# Mutating a nanobody against elongation factor P

The target was elongation factor P from Sphingomonadales.

Target sequence: MPILVAAVCLAAPAPALSQSGAPLTTLPVGRYQCSLPGDAGGAAWVPIEELRFSIKNASRYLSPQGDGTYLMRGKELVFTRGPLKDQRFQRMGTSILRKIGVDGSLSRLRCVRTGPLQ

Starting nanobody, numbered sequentially: QVQLQESGGGLVQAGGSLRLSCAASGTIGNIIFTGWYRQAPGKQREWVAGILDTGRTYYADFVKGRFTISRDNAKNTVFLQMNSLKPEDTAVYYCNRIYDTASGASSPWGKGTQVTVSS

A model of the two together, with the target as the first chain:
């Protein structure tokens, strides 16, 4: 079975919809690279450079197209200002994020912390 | 597989406008991102503009408000409206669309469309 929904969604806590009242947290400072699974004939992961970002501090991020703000509520990341505004992710661990699509479904796109700020 | 067709390029005088189109066909997964890129002779391909699945748009600094990216989801088409064109905008323009499909990532490139801006 896909690692995506079945394995992760059965672990509590549930997706962002169940996060009402969850405490605000922060995402680890550093550079994040986003990727999708590759096809069988290619690399295991295909980086999507246009979606990369860096977490600067408790509320700020940088991207190639400019900076902005983010908010963590429980395990849901929401970009609140800037080039990535309205992108949503579910935090899957300390530094792994999975995109939540506009239809609310959990995408196979993931963003992973790859290193400290430069 | 997703296939892309760029169109709308041509020869224009400086100060003129063009509207490029990027139409997608074939089996289409969930769209993640669409970008416009350009490549002038002897130069590397460079990013011009992008639109996210959320509808947010963003632009390279050299655009300076001259270009506007937009989309028509019903026709699986993304547009680049280019105004106030300059000779340095002369290039082949490519779209690249990134899909999350059941069989893996799909990020096709089209053949491109030539834009030539005369001084």
């Amino acid at each position: 079975m896909p690692i995506l929904v079945a394995a992760v969604c059965l672990a509590a806590p549930a997706p962002a919809l169940s996060q009402s009242g969850a405490p605000l947290t922060t995402l680890p400072v550093g550079r994040y690279q986003c990727s999708l699974p590759g096809d069988a004939g290619g690399a295991a992961w295909v980086p999507i450079e246009e979606l990369r970002f860096s977490i600067k501090n408790a509320s700020r991020y940088l991207s190639p197209q400019g900076d902005g703000t983010y908010l963590m509520r429980g395990k849901e990341l929401v970009f609140t200002r800037g080039p990535l505004k309205d992108q949503r992710f579910q935090r899957m661990g300390t530094s792994i994020l999975r995109k939540i699509g506009v239809d609310g479904s959990l995408s196979r796109l993931r963003c992973v912390r790859t290193g400290p700020l430069q | 597989q997703v296939q892309l067709q760029e169109s709308g390029g041509g020869l224009v005088q400086a100060g003129g406008s063009l509207r490029l189109s990027c139409a997608a066909s074939g089996t289409i997964g969930n769209i993640i991102f669409t970008g416009w890129y350009r490549q002038a002779p002897g130069k590397q391909r460079e990013w011009v503009a992008g639109i996210l699945d959320t509808g947010r748009t963003y632009y390279a600094d050299f655009v300076k408000g001259r270009f506007t990216i937009s989309r028509d989801n019903a026709k699986n088409t993304v547009f680049l409206q280019m105004n106030s064109l300059k000779p340095e905008d002369t290039a082949v323009y490519y779209c690249n669309r990134i899909y999350d499909t059941a069989s893996g990532a799909s990020s096709p490139w089209g053949k491109g469309t030539q834009v030539t801006v005369s001084s």

Nothing was tested at the bench; all structures and effects on binding are model predictions.

## Design 1: D100T

Introducing D100T was predicted to lower binding sharply. In CDR3, Asp100 had packed against the target's Leu36 and Arg108, hydrogen-bonded to Ser107 and the Arg108 backbone, and formed a salt bridge with Arg108. The threonine variant could not be placed reliably, perhaps because a branched side chain fitted this site poorly.

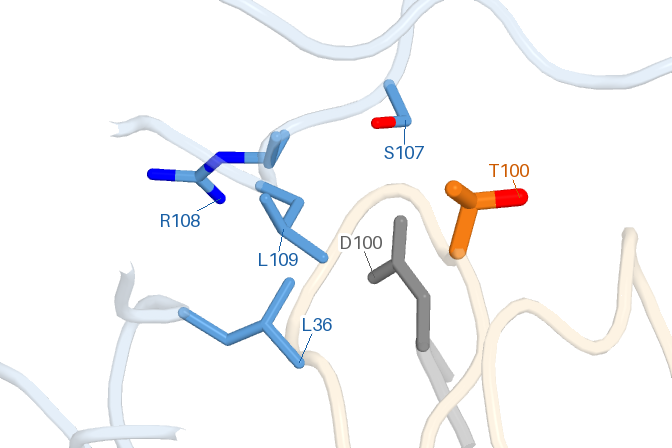
D100T beside Leu36, Ser107 and Arg108, with the old side chain gray, the new one orange and target residues blue. Throughout, dashed lines are the polar contacts of just the one model drawn; the text goes by what most predictions agree on, which may be fewer bonds.

## Design 2: F33E

Our calculations indicated that F33E strongly disfavored complex formation. Phe33 in CDR1 had rested against the target's Glu50, and with glutamate no dependable binding mode emerged. Repulsion between neighboring carboxylates was a likely cause.

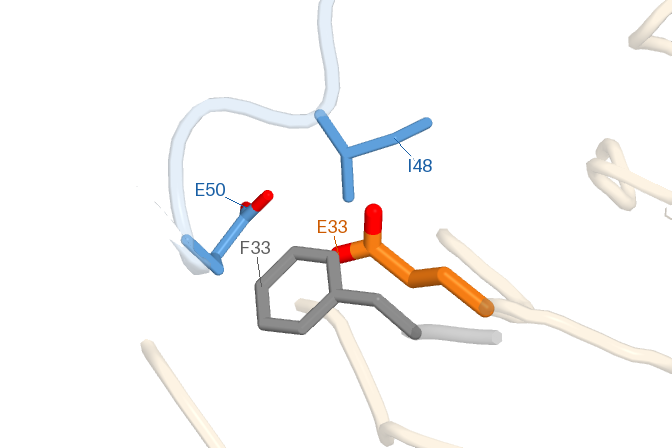
F33E with target residues Ile48 and Glu50.

## Design 3: L52V

Edited by L52V, the binder was expected to bind less strongly. Leu52 in CDR2 had packed against the target's Leu51 and Gln87, which valine only grazed, suggesting that it was too short. The binder's Arg56 also lost its close approach to the like-charged target Lys85, without evident benefit.

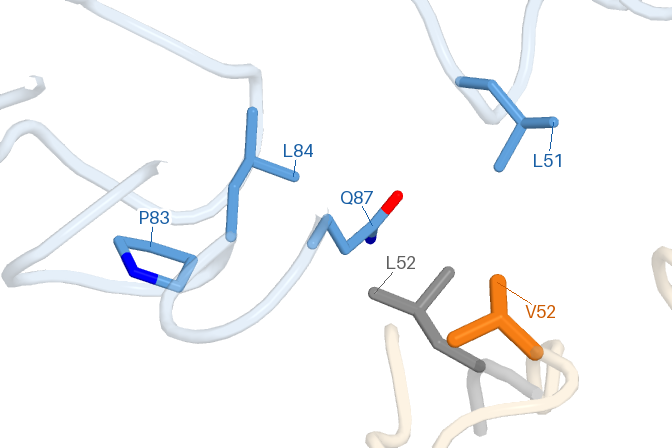
L52V near the target's Leu51, Leu84 and Gln87.

## Design 4: T54N

The modelled T54N variant appeared to be a weaker binder. Thr54 in CDR2 had only brushed the target's Lys85, Asp86, Gln87 and Val102, whereas asparagine hydrogen-bonded to Gln87 and the Lys85 backbone. These added bonds did not explain the decline.

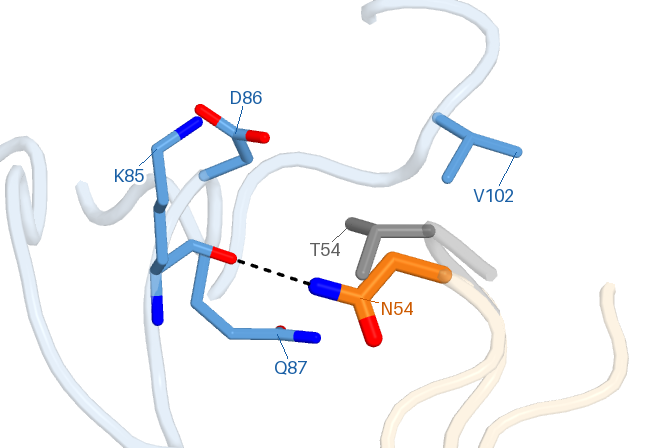
T54N among target residues Lys85, Asp86, Gln87 and Val102.

## Design 5: D53G

Grafting D53G onto the parent greatly loosened its predicted grip. Asp53 in CDR2 had made a salt bridge with the target's Lys99, hydrogen-bonded to Gln87 and packed against Val102. Glycine has no side chain to do any of this, which probably explained why the model found no convincing complex.

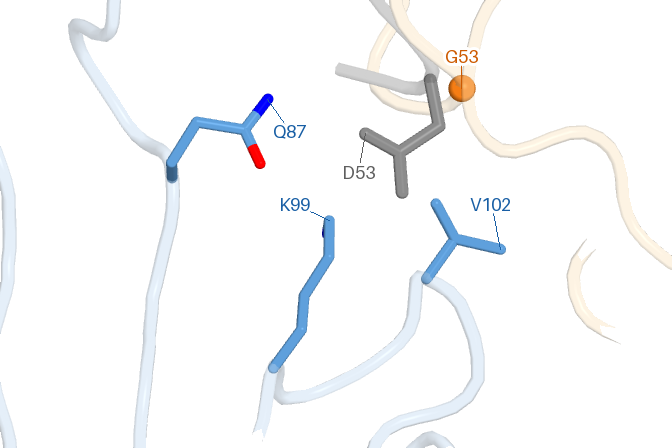
D53G with the target's Gln87, Lys99 and Val102.

## Design 6: A105P

Introducing A105P lowered computed binding. Ala105 in CDR3 had lain against the target's Leu36 and Val46, with a backbone-to-backbone hydrogen bond to Pro37. The variant's position was uncertain. Proline lacks an amide hydrogen and restricts the backbone, either of which could have disrupted that pairing.

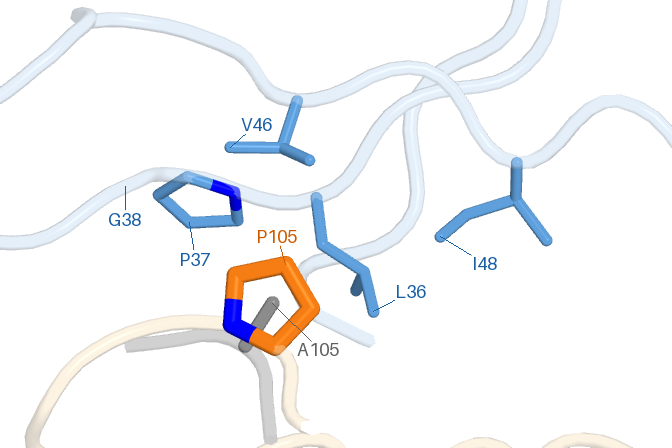
A105P near target residues Leu36, Pro37 and Val46.

## Design 7: T54H

By our calculations, T54H disfavored complex formation. The light contacts of Thr54 around the target's Gln87 gave way to an unreliable docking. Since asparagine had also fared worse, this CDR2 position may have had little room for anything larger than threonine.

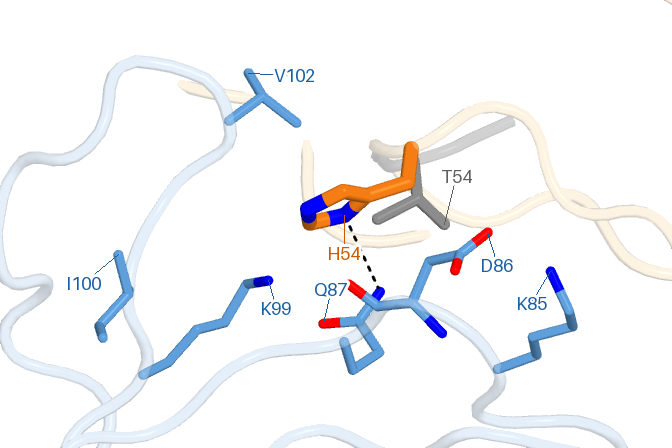
T54H alongside the target's Lys85, Asp86, Gln87 and Val102.

## Design 8: D53E

With D53E, the binder was expected to hold the target less strongly. Glutamate preserved the charge, yet the model could not settle on a pose. The bonds from Asp53 to the target's Lys99 and Gln87 seemingly depended on aspartate's exact reach, although lengthening the side chain cost less than removing it.

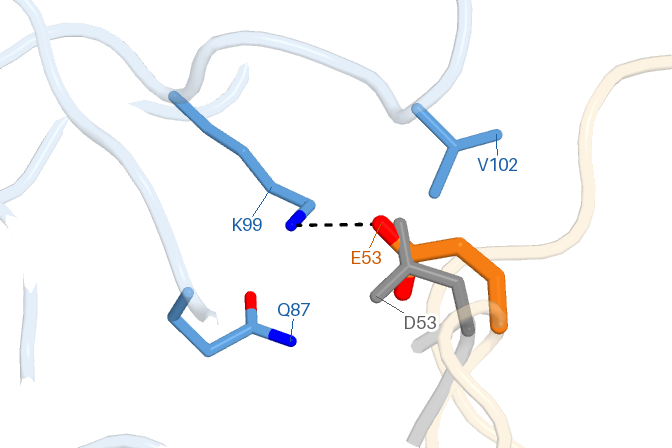
D53E with target residues Gln87, Lys99 and Val102.

## Design 9: R56P

Modelled with the target, the R56P variant seemed a weaker binder. Arg56 in CDR2 had packed against the target's Lys85 despite their shared positive charge. Proline kept the packing without the repulsion, and the binder's Thr54 gained contact with target Val102. Those changes looked helpful, so the cost may have lain in constraining the loop.

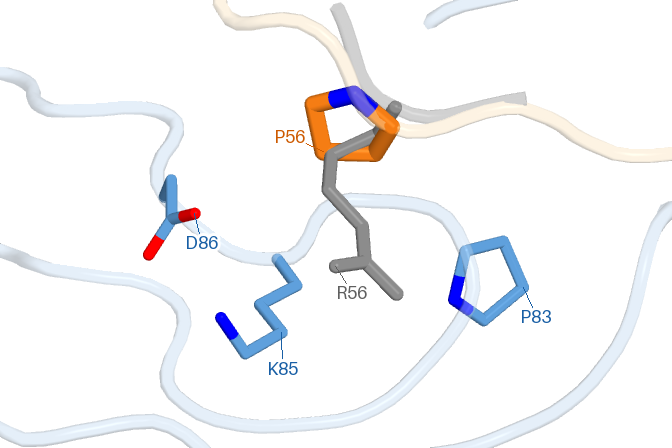
R56P near the target's Pro83, Lys85 and Asp86.

## Design 10: T101Y

Grafting T101Y onto the parent left its predicted grip about the same. This CDR3 position hydrogen-bonded to the target's Arg108 through its backbone, which tyrosine did equally well. Elsewhere, the binder's Ile32 gained packing with target Leu36 and Leu109, and its Thr54 with Gln87, while its Asp100 lost the Arg108 salt bridge. The starting sequence remained the parent.

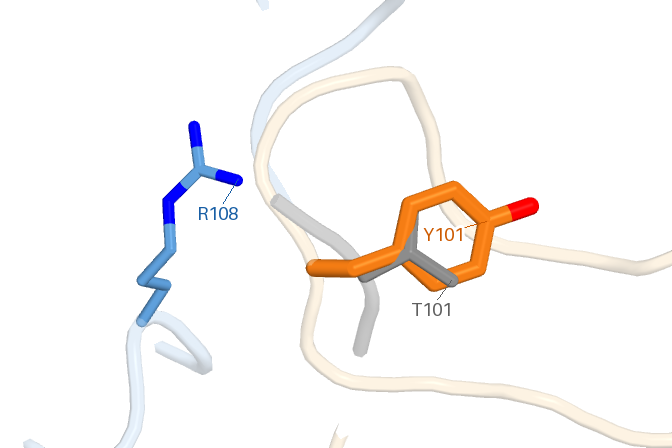
T101Y beside the target's Arg108.

## Design 11: Y58Q

Introducing Y58Q raised predicted binding, and this design became the parent. Tyrosine and glutamine at this CDR2 position both packed against the target's Gln65, and the binder's Thr54 now also met target Gln87. A slimmer, flexible polar side chain may have let the loop sit closer.

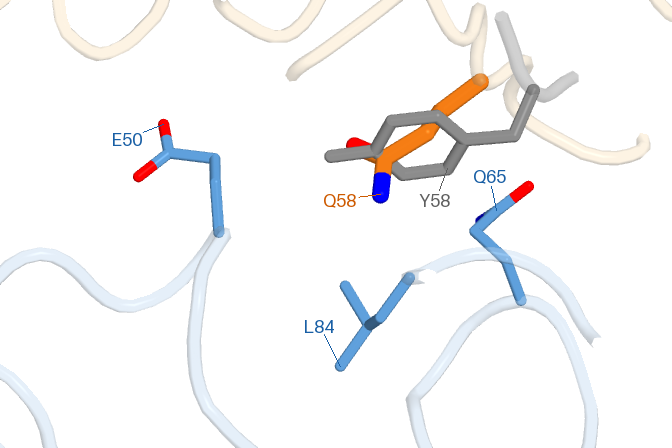
Y58Q with target residues Glu50, Gln65 and Leu84.

## Design 12: I31V

Our calculations indicated that I31V was roughly neutral toward complex formation. Neither isoleucine nor valine at this CDR1 position touched the target consistently, so losing a methyl group presumably mattered little. The mutation was not kept.

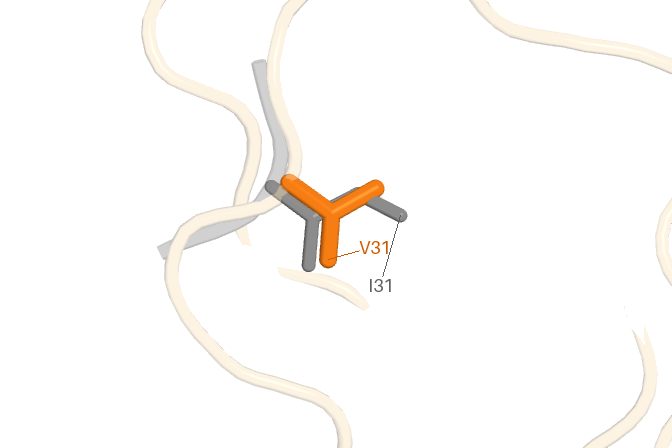
I31V, with no target residue near enough to draw.

## Design 13: L52M

Once edited by L52M, the binder was predicted to bind less strongly. In the parent, Leu52 packed against the target's Leu51. Methionine lay against Leu84 and Gln87 instead, while the binder's Ile32 reached target Leu109. Both replacements of this leucine had given up firm contact with Leu51, suggesting that this hydrophobic pairing mattered.

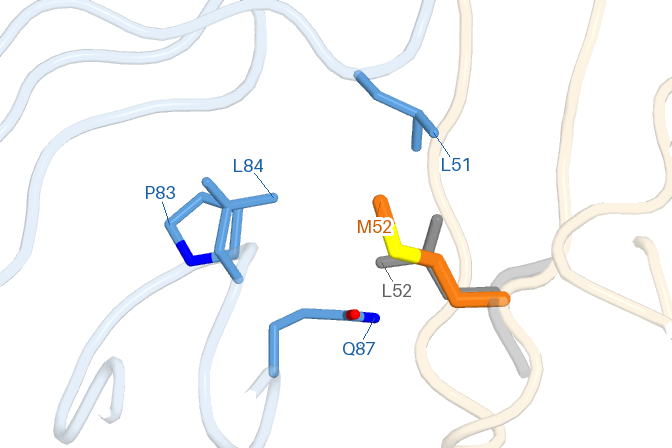
L52M among the target's Leu51, Leu84 and Gln87.

## Design 14: D100S

The D100S variant bound about as well as the parent in the model and was not kept. Serine packed against the target's Leu36 but lost aspartate's bonds to Ser107 and Arg108, while the binder's Ile32 gained target Leu109. The charge therefore seemed dispensable. Threonine's earlier penalty may have reflected its branching, although it was tried on a different parent.

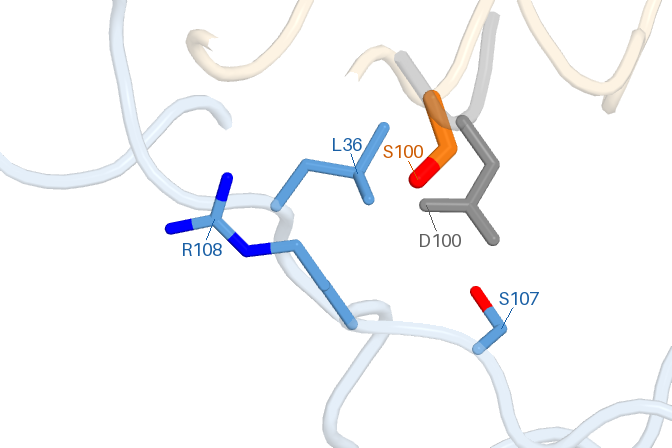
D100S with target residues Leu36, Ser107 and Arg108.

## Design 15: Y99T

Grafting Y99T onto the parent hardly altered its computed grip, and the parent stayed. Tyrosine and threonine at this CDR3 position each only skimmed the target's Leu36, so the ring apparently contributed little. The binder's Ile32 again picked up target Leu109.

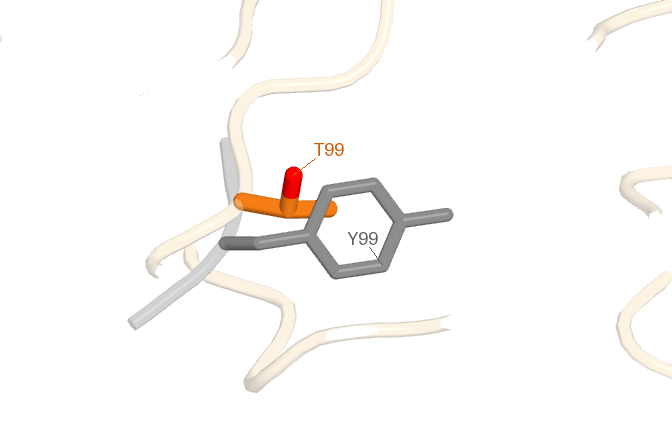
Y99T, with no target residue within drawing range.

## Design 16: T34M

Introducing T34M raised predicted binding, and it joined Y58Q in the parent. Neither residue at this CDR1 position made lasting contact with the target. The binder's Ile32 gained target Leu109, as it had in designs that did not improve, and its Asp100 lost the Arg108 salt bridge. The contacts did not explain the gain; methionine may have supported the loop from within.

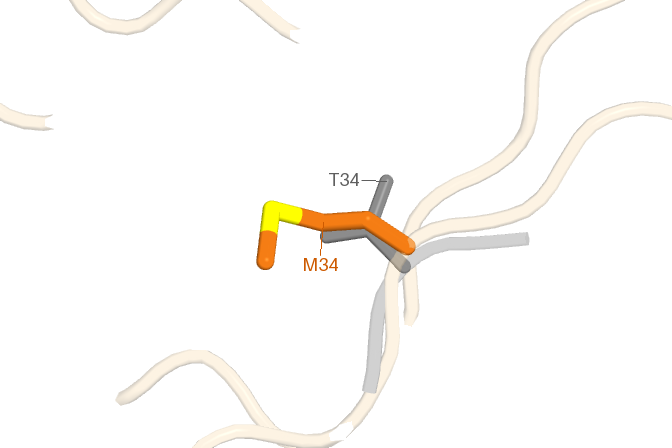
T34M, shown without target residues because none lies close enough.

## Design 17: F33R

Our calculations indicated that F33R favored complex formation, and it was carried forward. Arginine kept phenylalanine's packing against the target's Glu50 and added a salt bridge to it. Given the opposite result with glutamate, charge complementarity was the likely reason. The binder's Asn30 also gained a hydrogen bond to target Ser105 and its Gln58 met Glu50, while its Trp47 lost contact with Gln65.

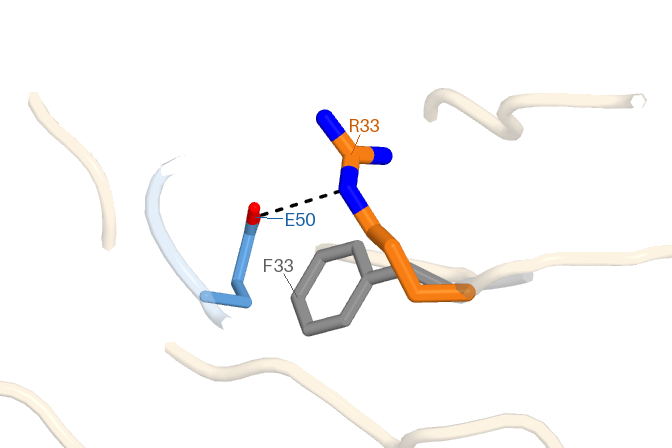
F33R beside the target's Glu50.

## The final design: F33R+T34M+Y58Q

The best design combined F33R+T34M+Y58Q. It was predicted to bind far better than the starting nanobody, with a confidently modelled interface.

Final sequence: QVQLQESGGGLVQAGGSLRLSCAASGTIGNIIRMGWYRQAPGKQREWVAGILDTGRTQYADFVKGRFTISRDNAKNTVFLQMNSLKPEDTAVYYCNRIYDTASGASSPWGKGTQVTVSS

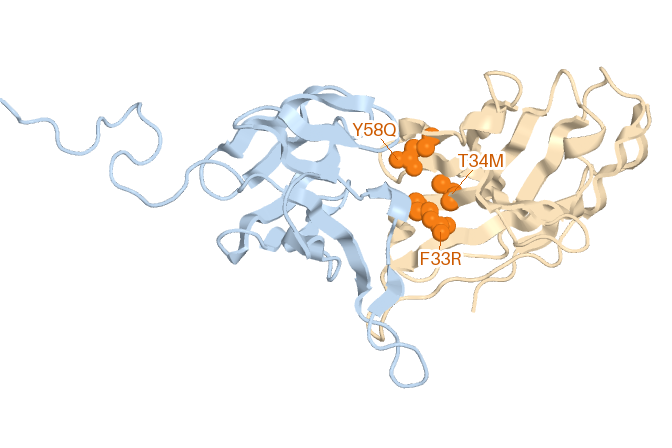
The final complex, with the target pale blue, the binder pale orange and the mutated side chains as orange spheres.

## What the target wants from a binder

Around the target's Glu50, the predictions favored a positive side chain at binder position 33 and glutamine at 58, which in the final model touched Glu50 and Gln65 and hydrogen-bonded to the Glu50 backbone. Methionine was preferred to threonine at 34, apparently for indirect reasons.

In CDR2, they favored leucine at 52 against the target's Leu51, a short acidic side chain at 53 for Lys99 and Gln87, and compact threonine at 54. Arg56, which finally hydrogen-bonded to the target's Gly82 backbone, did better than proline.

CDR3 held on largely through backbone bonds, from binder positions 101 and 102 to the target's Arg108 and from Ala105 to Pro37. Binder position 100 accepted aspartate, whose Arg108 salt bridge reappeared in the final model, or serine. Positions 31, 99 and 101 tolerated the substitutions tried.

The predictions argued against a negative charge at binder position 33, glycine or glutamate at 53, threonine at 100, valine or methionine at 52, larger residues at 54, and proline at 56 or 105.